# A minibinder against a Bacteroidota acyltransferase

The target was an acyltransferase from Bacteroidota, and the sequence used may be one domain of the protein. The site lay toward its C-terminus, on a short strand and the surrounding loops.

Target sequence: MKRLLQIFSSSQLIRPVSKLILYTIGFLERIWSNIKYRALVHECSNSICHFTTEIKYGENIKVGKDTRIGKNCTLGGKGGITIGRNVVLSKFVTIETAGLDLAEGPPYNHHIAKPIFIEDGVWIGTNSSVLSGITIGKNSIIGAGVVVTKDIPANSIIVGLGNRNLK

Starting binder, 70 residues: MSDAERLAKALTDEELEKAPKPLGGNTVMSIDYYFELAKKHGVPAAETPEDMVEAHLAVLDEYLRRKAAQ

Folding the sequences together gives this model.
Amino acid sequence: MKRLLQIFSSSQLIRPVSKLILYTIGFLERIWSNIKYRALVHECSNSICHFTTEIKYGENIKVGKDTRIGKNCTLGGKGGITIGRNVVLSKFVTIETAGLDLAEGPPYNHHIAKPIFIEDGVWIGTNSSVLSGITIGKNSIIGAGVVVTKDIPANSIIVGLGNRNLK
Amino acid sequence: MSDAERLAKALTDEELEKAPKPLGGNTVMSIDYYFELAKKHGVPAAETPEDMVEAHLAVLDEYLRRKAAQ
Repeated sequence: MKRLLQIFSSSQLIRPVSKLILYTIGFLERIWSNIKYRALVHECSNSICHFTTEIKYGENIKVGKDTRIGKNCTLGGKGGITIGRNVVLSKFVTIETAGLDLAEGPPYNHHIAKPIFIEDGVWIGTNSSVLSGITIGKNSIIGAGVVVTKDIPANSIIVGLGNRNLK
Repeated sequence: MSDAERLAKALTDEELEKAPKPLGGNTVMSIDYYFELAKKHGVPAAETPEDMVEAHLAVLDEYLRRKAAQ
């Protein structure tokens, strides 16, 4: 095996063969993404989800048509996730309905799950998180690296402060 | 200078006070108000979500710059 890899690496064939392998892997990944997604999600219509996305409690998740769920997202559906039509979740987006019940103090052994609603036409930027119980109003745009802690009105653009101080 | 920065610098103090609003540790701006401001000030409106986010950030930065100057 190692000798074959060395010969391959030193030949004029490395680039065209490597491109063919990458194309074949990409095609197989699209097939697997579709199989995994439709096996796990209760209602997914004509939407797509990358196979690297973790799906928990997919029986409680509904996704509208033409929605795209990117790479390495997390969908924690314990409390119910409803995603509308024409939604885009970029890479590394976390939609988590489960949280800890803090009412009895430490040790925190109890979980509360609250539903999340992402309405039609929402775009969520890379590495953003949506906390339990949140509704994101239709056509809203969530910037990258945002933690959504409050319901978002429809037709809104949300950004995080970063290192800015409003006061 | 980008279109986002050009729009932000063209806004009046009153427009800046209304545009970016605090919400849960973030800031929010109405998409409809953004398009109204872009049209009013003759700046091409953003065509992608990424460019709209940049426009919001430019408005926020200009708001903070003027507040610091007071």

Every structure here was computed, and every gain, loss or lack of change was a model's estimate, not a measurement.

Residues numbered up to 70 belong to the binder, and all higher numbers to the target. At the start, a binder strand paired with the target strand around Ile157 and Val159, while the binder's C-terminal helix lay across Trp123, Ile141, Val159 and Arg164. A script chose the edits and made each variant from the baseline, the best design up to that point.

## The central strand and its flanks

The first variant changed Asn26 to Val, Leu60 to Gln and Asp61 to Asn. Asn26 had hydrogen-bonded to the Val147 backbone and rested on Ile158 and Gly160. Leu60 had packed against Arg164, with which Asp61 formed a salt bridge. By the model, the variant was less likely to bind, and it was set aside. Val26 kept only Ile158, Gln60 grazed Val159 through Leu161, and Asn61 hardly reached Arg164. Valine cannot make a side-chain hydrogen bond and asparagine has no charge, so the lost polar links probably contributed, although no edit was tested separately.

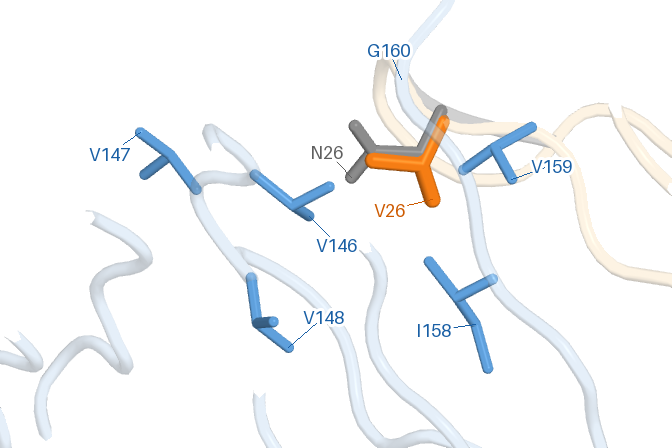
Asn26 to Val near Val147, Ile158 and Gly160, with the old side chain in gray, the new one in orange and target residues in blue. Dashes in these pictures mark polar contacts in a single prediction; the discussion ignores those that don't recur across predictions.

Met52, in the C-terminal helix, had leaned on Ile141 and was changed to Ala. Binding became far less likely in the model, and methionine stayed. The variant could not be placed on the target with confidence. A lone methyl group presumably left a gap beside the hydrophobic Ile141.

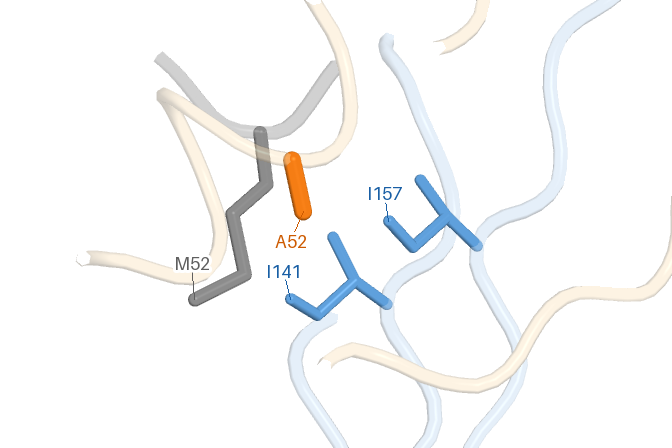
Met52 to Ala beside Ile141 and Ile157, overlaid on the baseline pose.

Gly24 to Ser, Ile31 to Gln and Pro49 to Val came together. The Gly24 backbone had hydrogen-bonded to Thr149, and Pro49 had touched Trp123 and Ile141. Ile31 had packed on Ile141 and Asn155 through Ile157, with a backbone hydrogen bond to Asn155. The model judged this variant far less likely to bind, so it was dropped. No reliable pose emerged. A polar glutamine among isoleucines was one possible cause, and the loss of glycine's flexibility or proline's rigidity another.

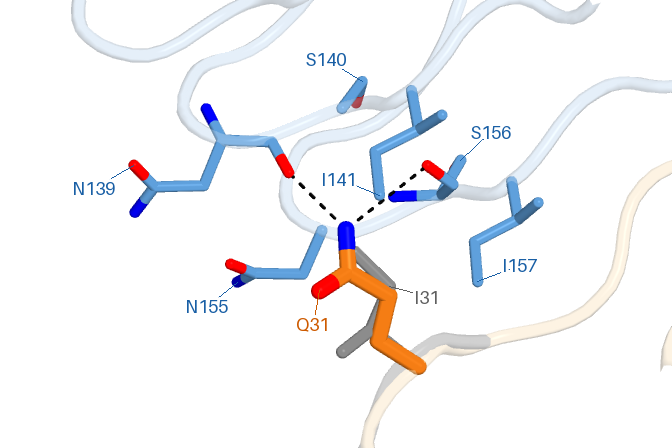
Ile31 to Gln near Ile141, Asn155, Ser156 and Ile157.

Another variant paired Leu23 to Ser with Ser30 to Leu. Leu23 had lain against Lys150, whereas Ser30 only brushed Asn155. Predicted binding was much less likely, and neither edit was kept. The binder's position became uncertain. Serine may have been too small to cover the aliphatic stem of the lysine, or leucine too bulky for position 30.

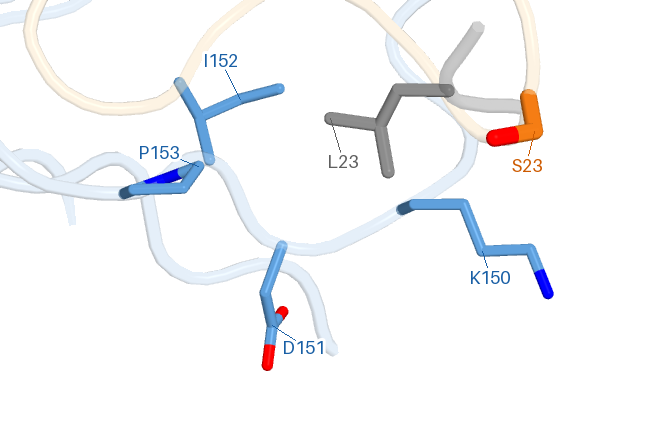
Leu23 to Ser near Lys150 and Asp151, overlaid on the baseline pose.

## The isoleucines around the target strand

Ser30 to Thr, Thr48 to Arg and Met52 to Phe were made at once. Ser30 had skimmed Asn155, Thr48 had no consistent partner, and Met52 had touched Ile141. This variant was more likely to bind, by the model, and became the baseline with all three edits. Phe52 reached both Ile141 and Ile157, Thr30 lightly touched Asn155 through Ile157, and Arg48 found no stable contact. Elsewhere, Ile31 lost its packing with Ser156, Pro49 with Ile141, and His56 with Ile158. A large nonpolar ring spanning two isoleucines was a plausible source of the gain, though it was not isolated.

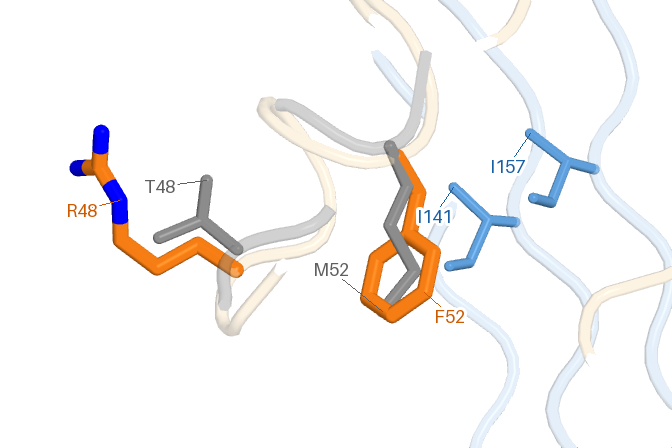
Met52 to Phe and Thr48 to Arg, shown with Ile141 and Ile157.

Val28, which sat on Ser156 and Ile158 in this baseline, was changed to Ile. The model rated binding far less likely, and valine was retained. There was no dependable pose to inspect. Isoleucine adds only one carbon, which suggested that this strand position had little spare room.

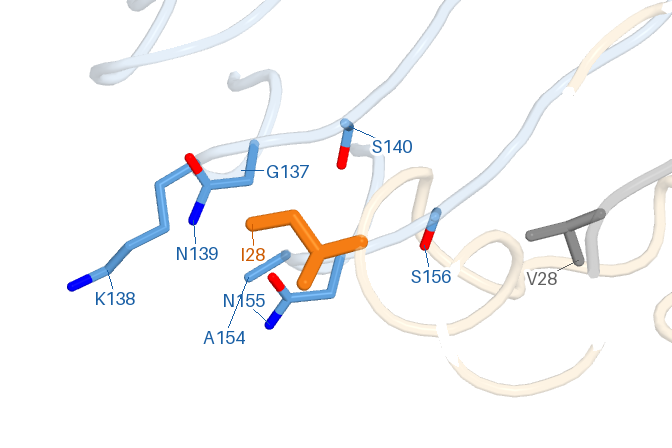
Val28 to Ile with Asn139, Asn155 and Ser156, overlaid on the baseline pose.

## The Gly24 loop and the helix face

One variant changed Gly24 to His, Thr27 to Trp and His56 to Trp. Gly24 had bonded to Thr149, and Thr27 had paired backbone to backbone with Val159. His56 had hydrogen-bonded to the Ile157 backbone while packing on Ile157 and Val159. The result was far less likely to bind in the model and was discarded. Its placement was unresolved. Three larger side chains may have crowded a site where the two backbones needed to come close.

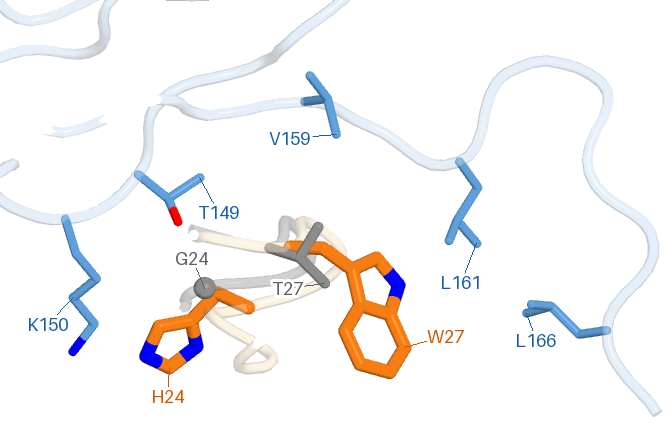
Thr27 to Trp and Gly24 to His near Thr149, Lys150, Val159 and Leu161.

Gly24 to Ala was combined with Leu57 to Val and Lys67 to Asn. Gly24 had supplied the link to Thr149, Leu57 had covered Val159, and Lys67 had no regular target contact. By the model's estimate, the chance of binding fell sharply, and the baseline stood. No trustworthy complex was predicted. Alanine may have strained the loop, and the shorter valine may have fallen short of Val159, but the effects could not be separated.

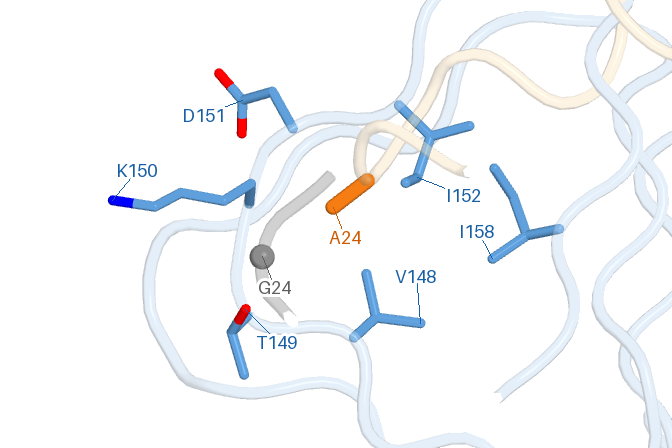
Gly24 to Ala near Thr149, Lys150 and Asp151, overlaid on the baseline pose.

Next came Gly24 to Asp, Pro49 to Arg and His56 to Phe. The old residues had bonded to Thr149, packed on Trp123, and bonded to the Ile157 backbone, respectively. These edits made binding far less likely, according to the model, and were not adopted. The pose was again uncertain. Phenylalanine keeps a ring but cannot form histidine's hydrogen bond, and the two new charges may also have fitted poorly.

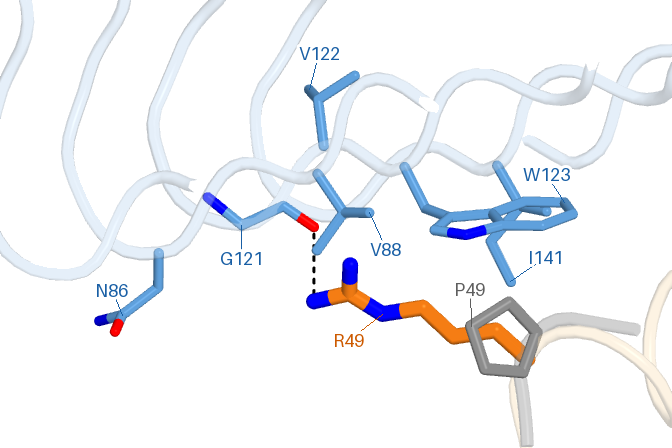
Pro49 to Arg near Val88, Trp123 and Ile141.

Asn26 to Asp was tried with Ile31 to Gln. Asn26 had bonded to the Val147 backbone and touched Ile158 and Gly160, while Ile31 had bonded to Asn155 and packed on it and Ile157. The model found the pair much less likely to bind, and both were left behind. It gave no firm pose. Aspartate lacks asparagine's hydrogen-bond donor, and glutamine offers less nonpolar surface than isoleucine, so either could have been responsible.

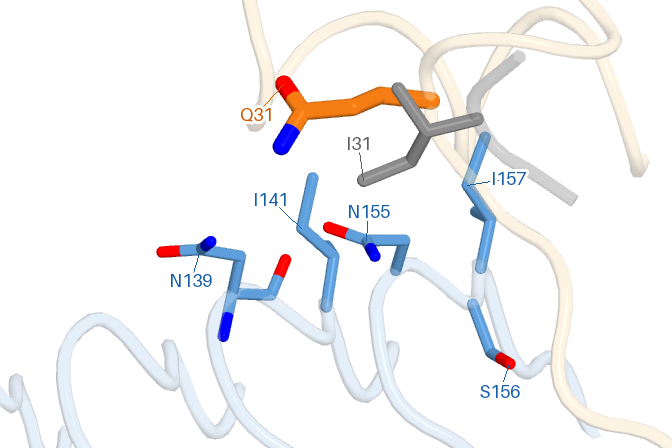
Ile31 to Gln beside Ile141, Asn155 and Ile157, overlaid on the baseline pose.

Along the helix, Phe52 to Arg, His56 to Arg and Leu57 to Val formed one variant. Together the old residues had covered Ile141, Ile157 and Val159, with His56 adding its hydrogen bond. Modelled binding became far less likely, so the baseline was unchanged. The binder had no well-defined placement. Burying two positive charges against this hydrophobic patch was probably costly, and Val57 may have loosened the packing further.

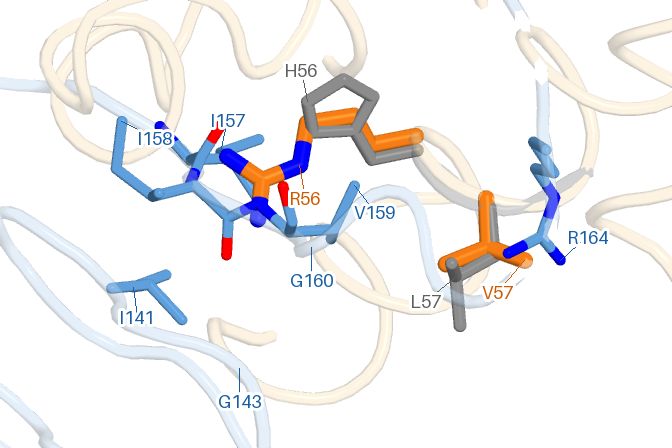
Leu57 to Val and His56 to Arg near Ile157, Val159 and Arg164, overlaid on the baseline pose.

## The target's C-terminal tail

Lys67, near the end of the helix and without a steady target partner, was changed to Tyr. This single edit left the design far less likely to bind, by the model, and was rejected. No convincing pose remained. The contacts did not explain the result.

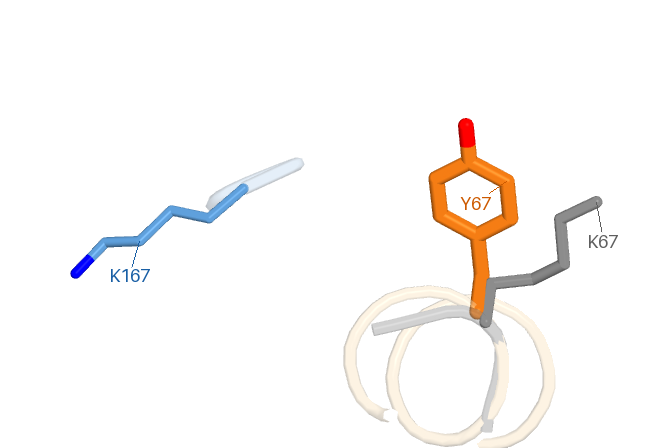
Binder Lys67 to Tyr, shown with target Lys167.

Met29 to Asp accompanied Leu64 to Phe. Met29 had paired with the Ile157 backbone, and Leu64 had rested on Arg164 and Leu166. The variant came out much less likely to bind in the model and went no further. Its pose could not be trusted. Aspartate is a poor strand former and may have weakened the pairing, while phenylalanine may have been too large beside the tail.

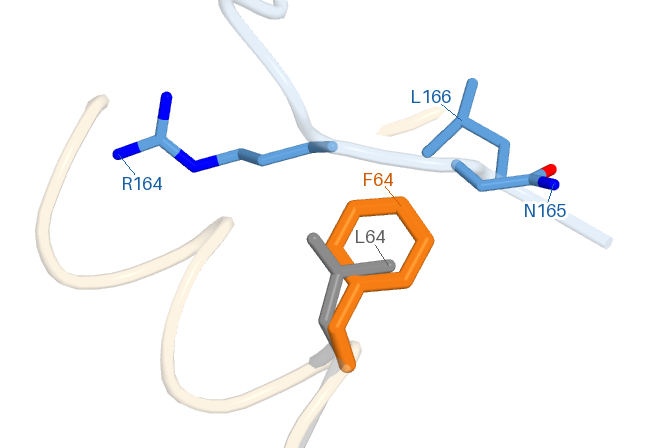
Leu64 to Phe beside Arg164 and Leu166, overlaid on the baseline pose.

Thr27 to Ser and Leu60 to Ile were made together. Thr27 had formed a backbone hydrogen bond with Val159, and Leu60 had packed against Arg164. The model considered this variant more likely to bind, and both edits entered the baseline. Ser27 kept the bond and also touched Leu161, while Ile60 lightly contacted Val159, Leu161, Arg164 and Leu166. Gly25 gained a backbone hydrogen bond with Leu161, Pro22 met Leu166 and Val53 met Val159, although Asn26 lost Gly160. The smaller serine may have let the backbones pair further along, but Ile60 could also have contributed.

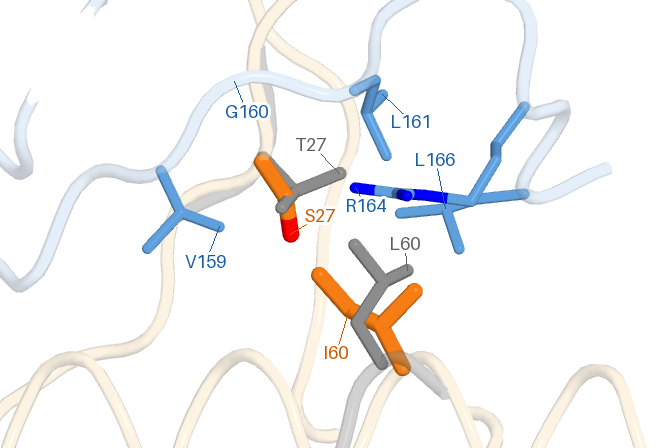
Thr27 to Ser and Leu60 to Ile with Val159, Leu161, Arg164 and Leu166.

## The hydrophobic patch and the rim

Met29 to Leu, Phe52 to Tyr and Val53 to Ser made up the next variant. Met29 had paired with Ile157, Phe52 had covered Ile141 and Ile157, and Val53 had touched Gly143 and Val159. Binding was far less likely by the model's reckoning, and none was carried forward. No clear pose was found. Two new hydroxyl groups may have been poorly accommodated on the nonpolar patch, and the branched Leu29 may have packed differently.

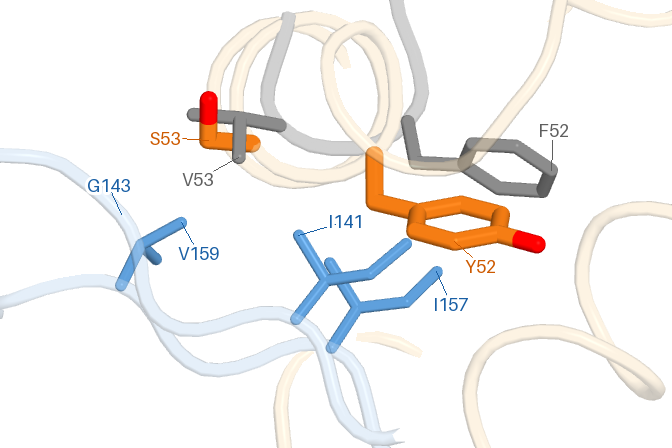
Val53 to Ser and Phe52 to Tyr near Ile141, Gly143, Ile157 and Val159, overlaid on the baseline pose.

Pro20, a loop residue that only grazed Leu166, was changed to Leu. The design became more likely to bind, by the model, and this variant took over as the baseline. Leu20 packed against Leu166, while Pro22 gave up its own packing there. The longer hydrophobic side chain probably covered the target's leucine better.

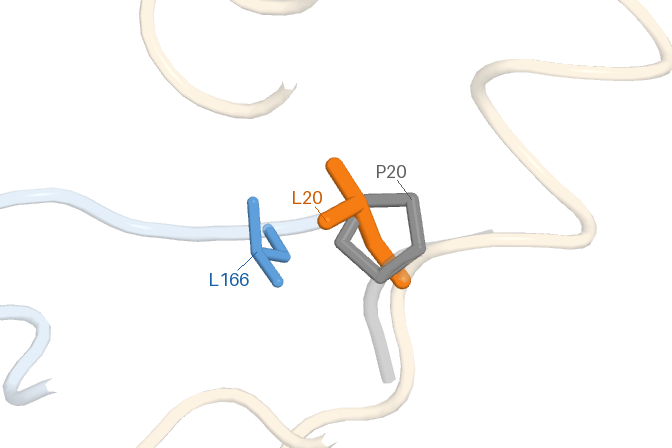
Pro20 to Leu beside Leu166.

Pro22 to Tyr, Gly25 to Arg and Val53 to Gln were introduced together. Pro22 had brushed Leu166, Gly25 had bonded to the Leu161 backbone, and Val53 had sat on Gly143. In the model this variant was far less likely to bind, and the baseline was kept. The binder shifted, and none of the new residues held a stable contact. Gly24 also lost its bond to Thr149, and Glu50 its contact with Trp123. Larger side chains may have distorted the loop or pushed the helix away from the flat surface at Gly143.

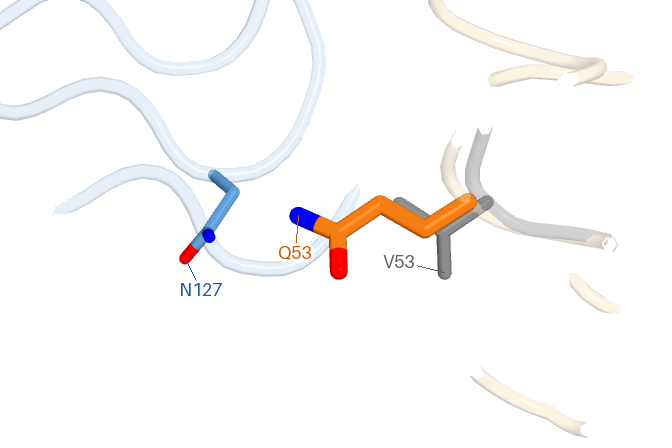
Val53 to Gln near Asn127, with the baseline binder overlaid on the variant's pose.

## The complete interface

The best design overall was the Leu20 variant, which also carried Ser27, Thr30, Arg48, Phe52 and Ile60. By the model, it was far more likely to bind than the start, and its interface was predicted with confidence. In that structure Tyr63 also packed on Leu166 and hydrogen-bonded to the Lys167 backbone.

Final sequence: MSDAERLAKALTDEELEKALKPLGGNSVMTIDYYFELAKKHGVPAAERPEDFVEAHLAVIDEYLRRKAAQ

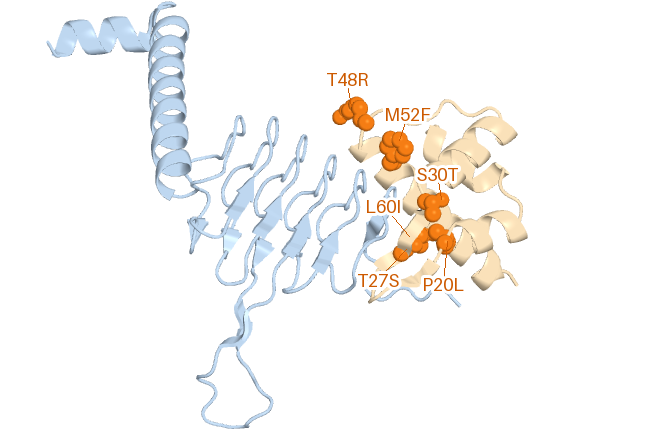
The final complex, with the target in pale blue, the binder in pale orange and side chains that differ from the start as orange spheres.

## What the target wanted

The predictions favored a binder strand paired closely with the target backbone, with Gly25 on Leu161, Ser27 on Val159, Met29 on Ile157 and Ile31 on Asn155. The best design kept glycine at 24 and 25, a small residue at 27 and valine at 28, where even isoleucine was disfavored.

Around that pairing, they favored nonpolar cover. This meant a large hydrophobic side chain at 52 over Ile141 and Ile157, compact ones at 49 and 53, and aliphatic ones at 23, 31, 57, 60 and 64. Leucine at 20 was preferred to proline against Leu166. The polar anchors were Asn26 to the Val147 backbone, His56 to the Ile157 backbone and Asp61 to Arg164.

The predictions argued against shrinking position 52, adding charged or polar groups over the hydrophobic patch, replacing the loop glycines and removing the polar anchors. Apart from the first, those warnings came from combined edits and were less certain for any one position. Tyrosine at 67 was also disfavored, so a position without a target contact was not necessarily free to change.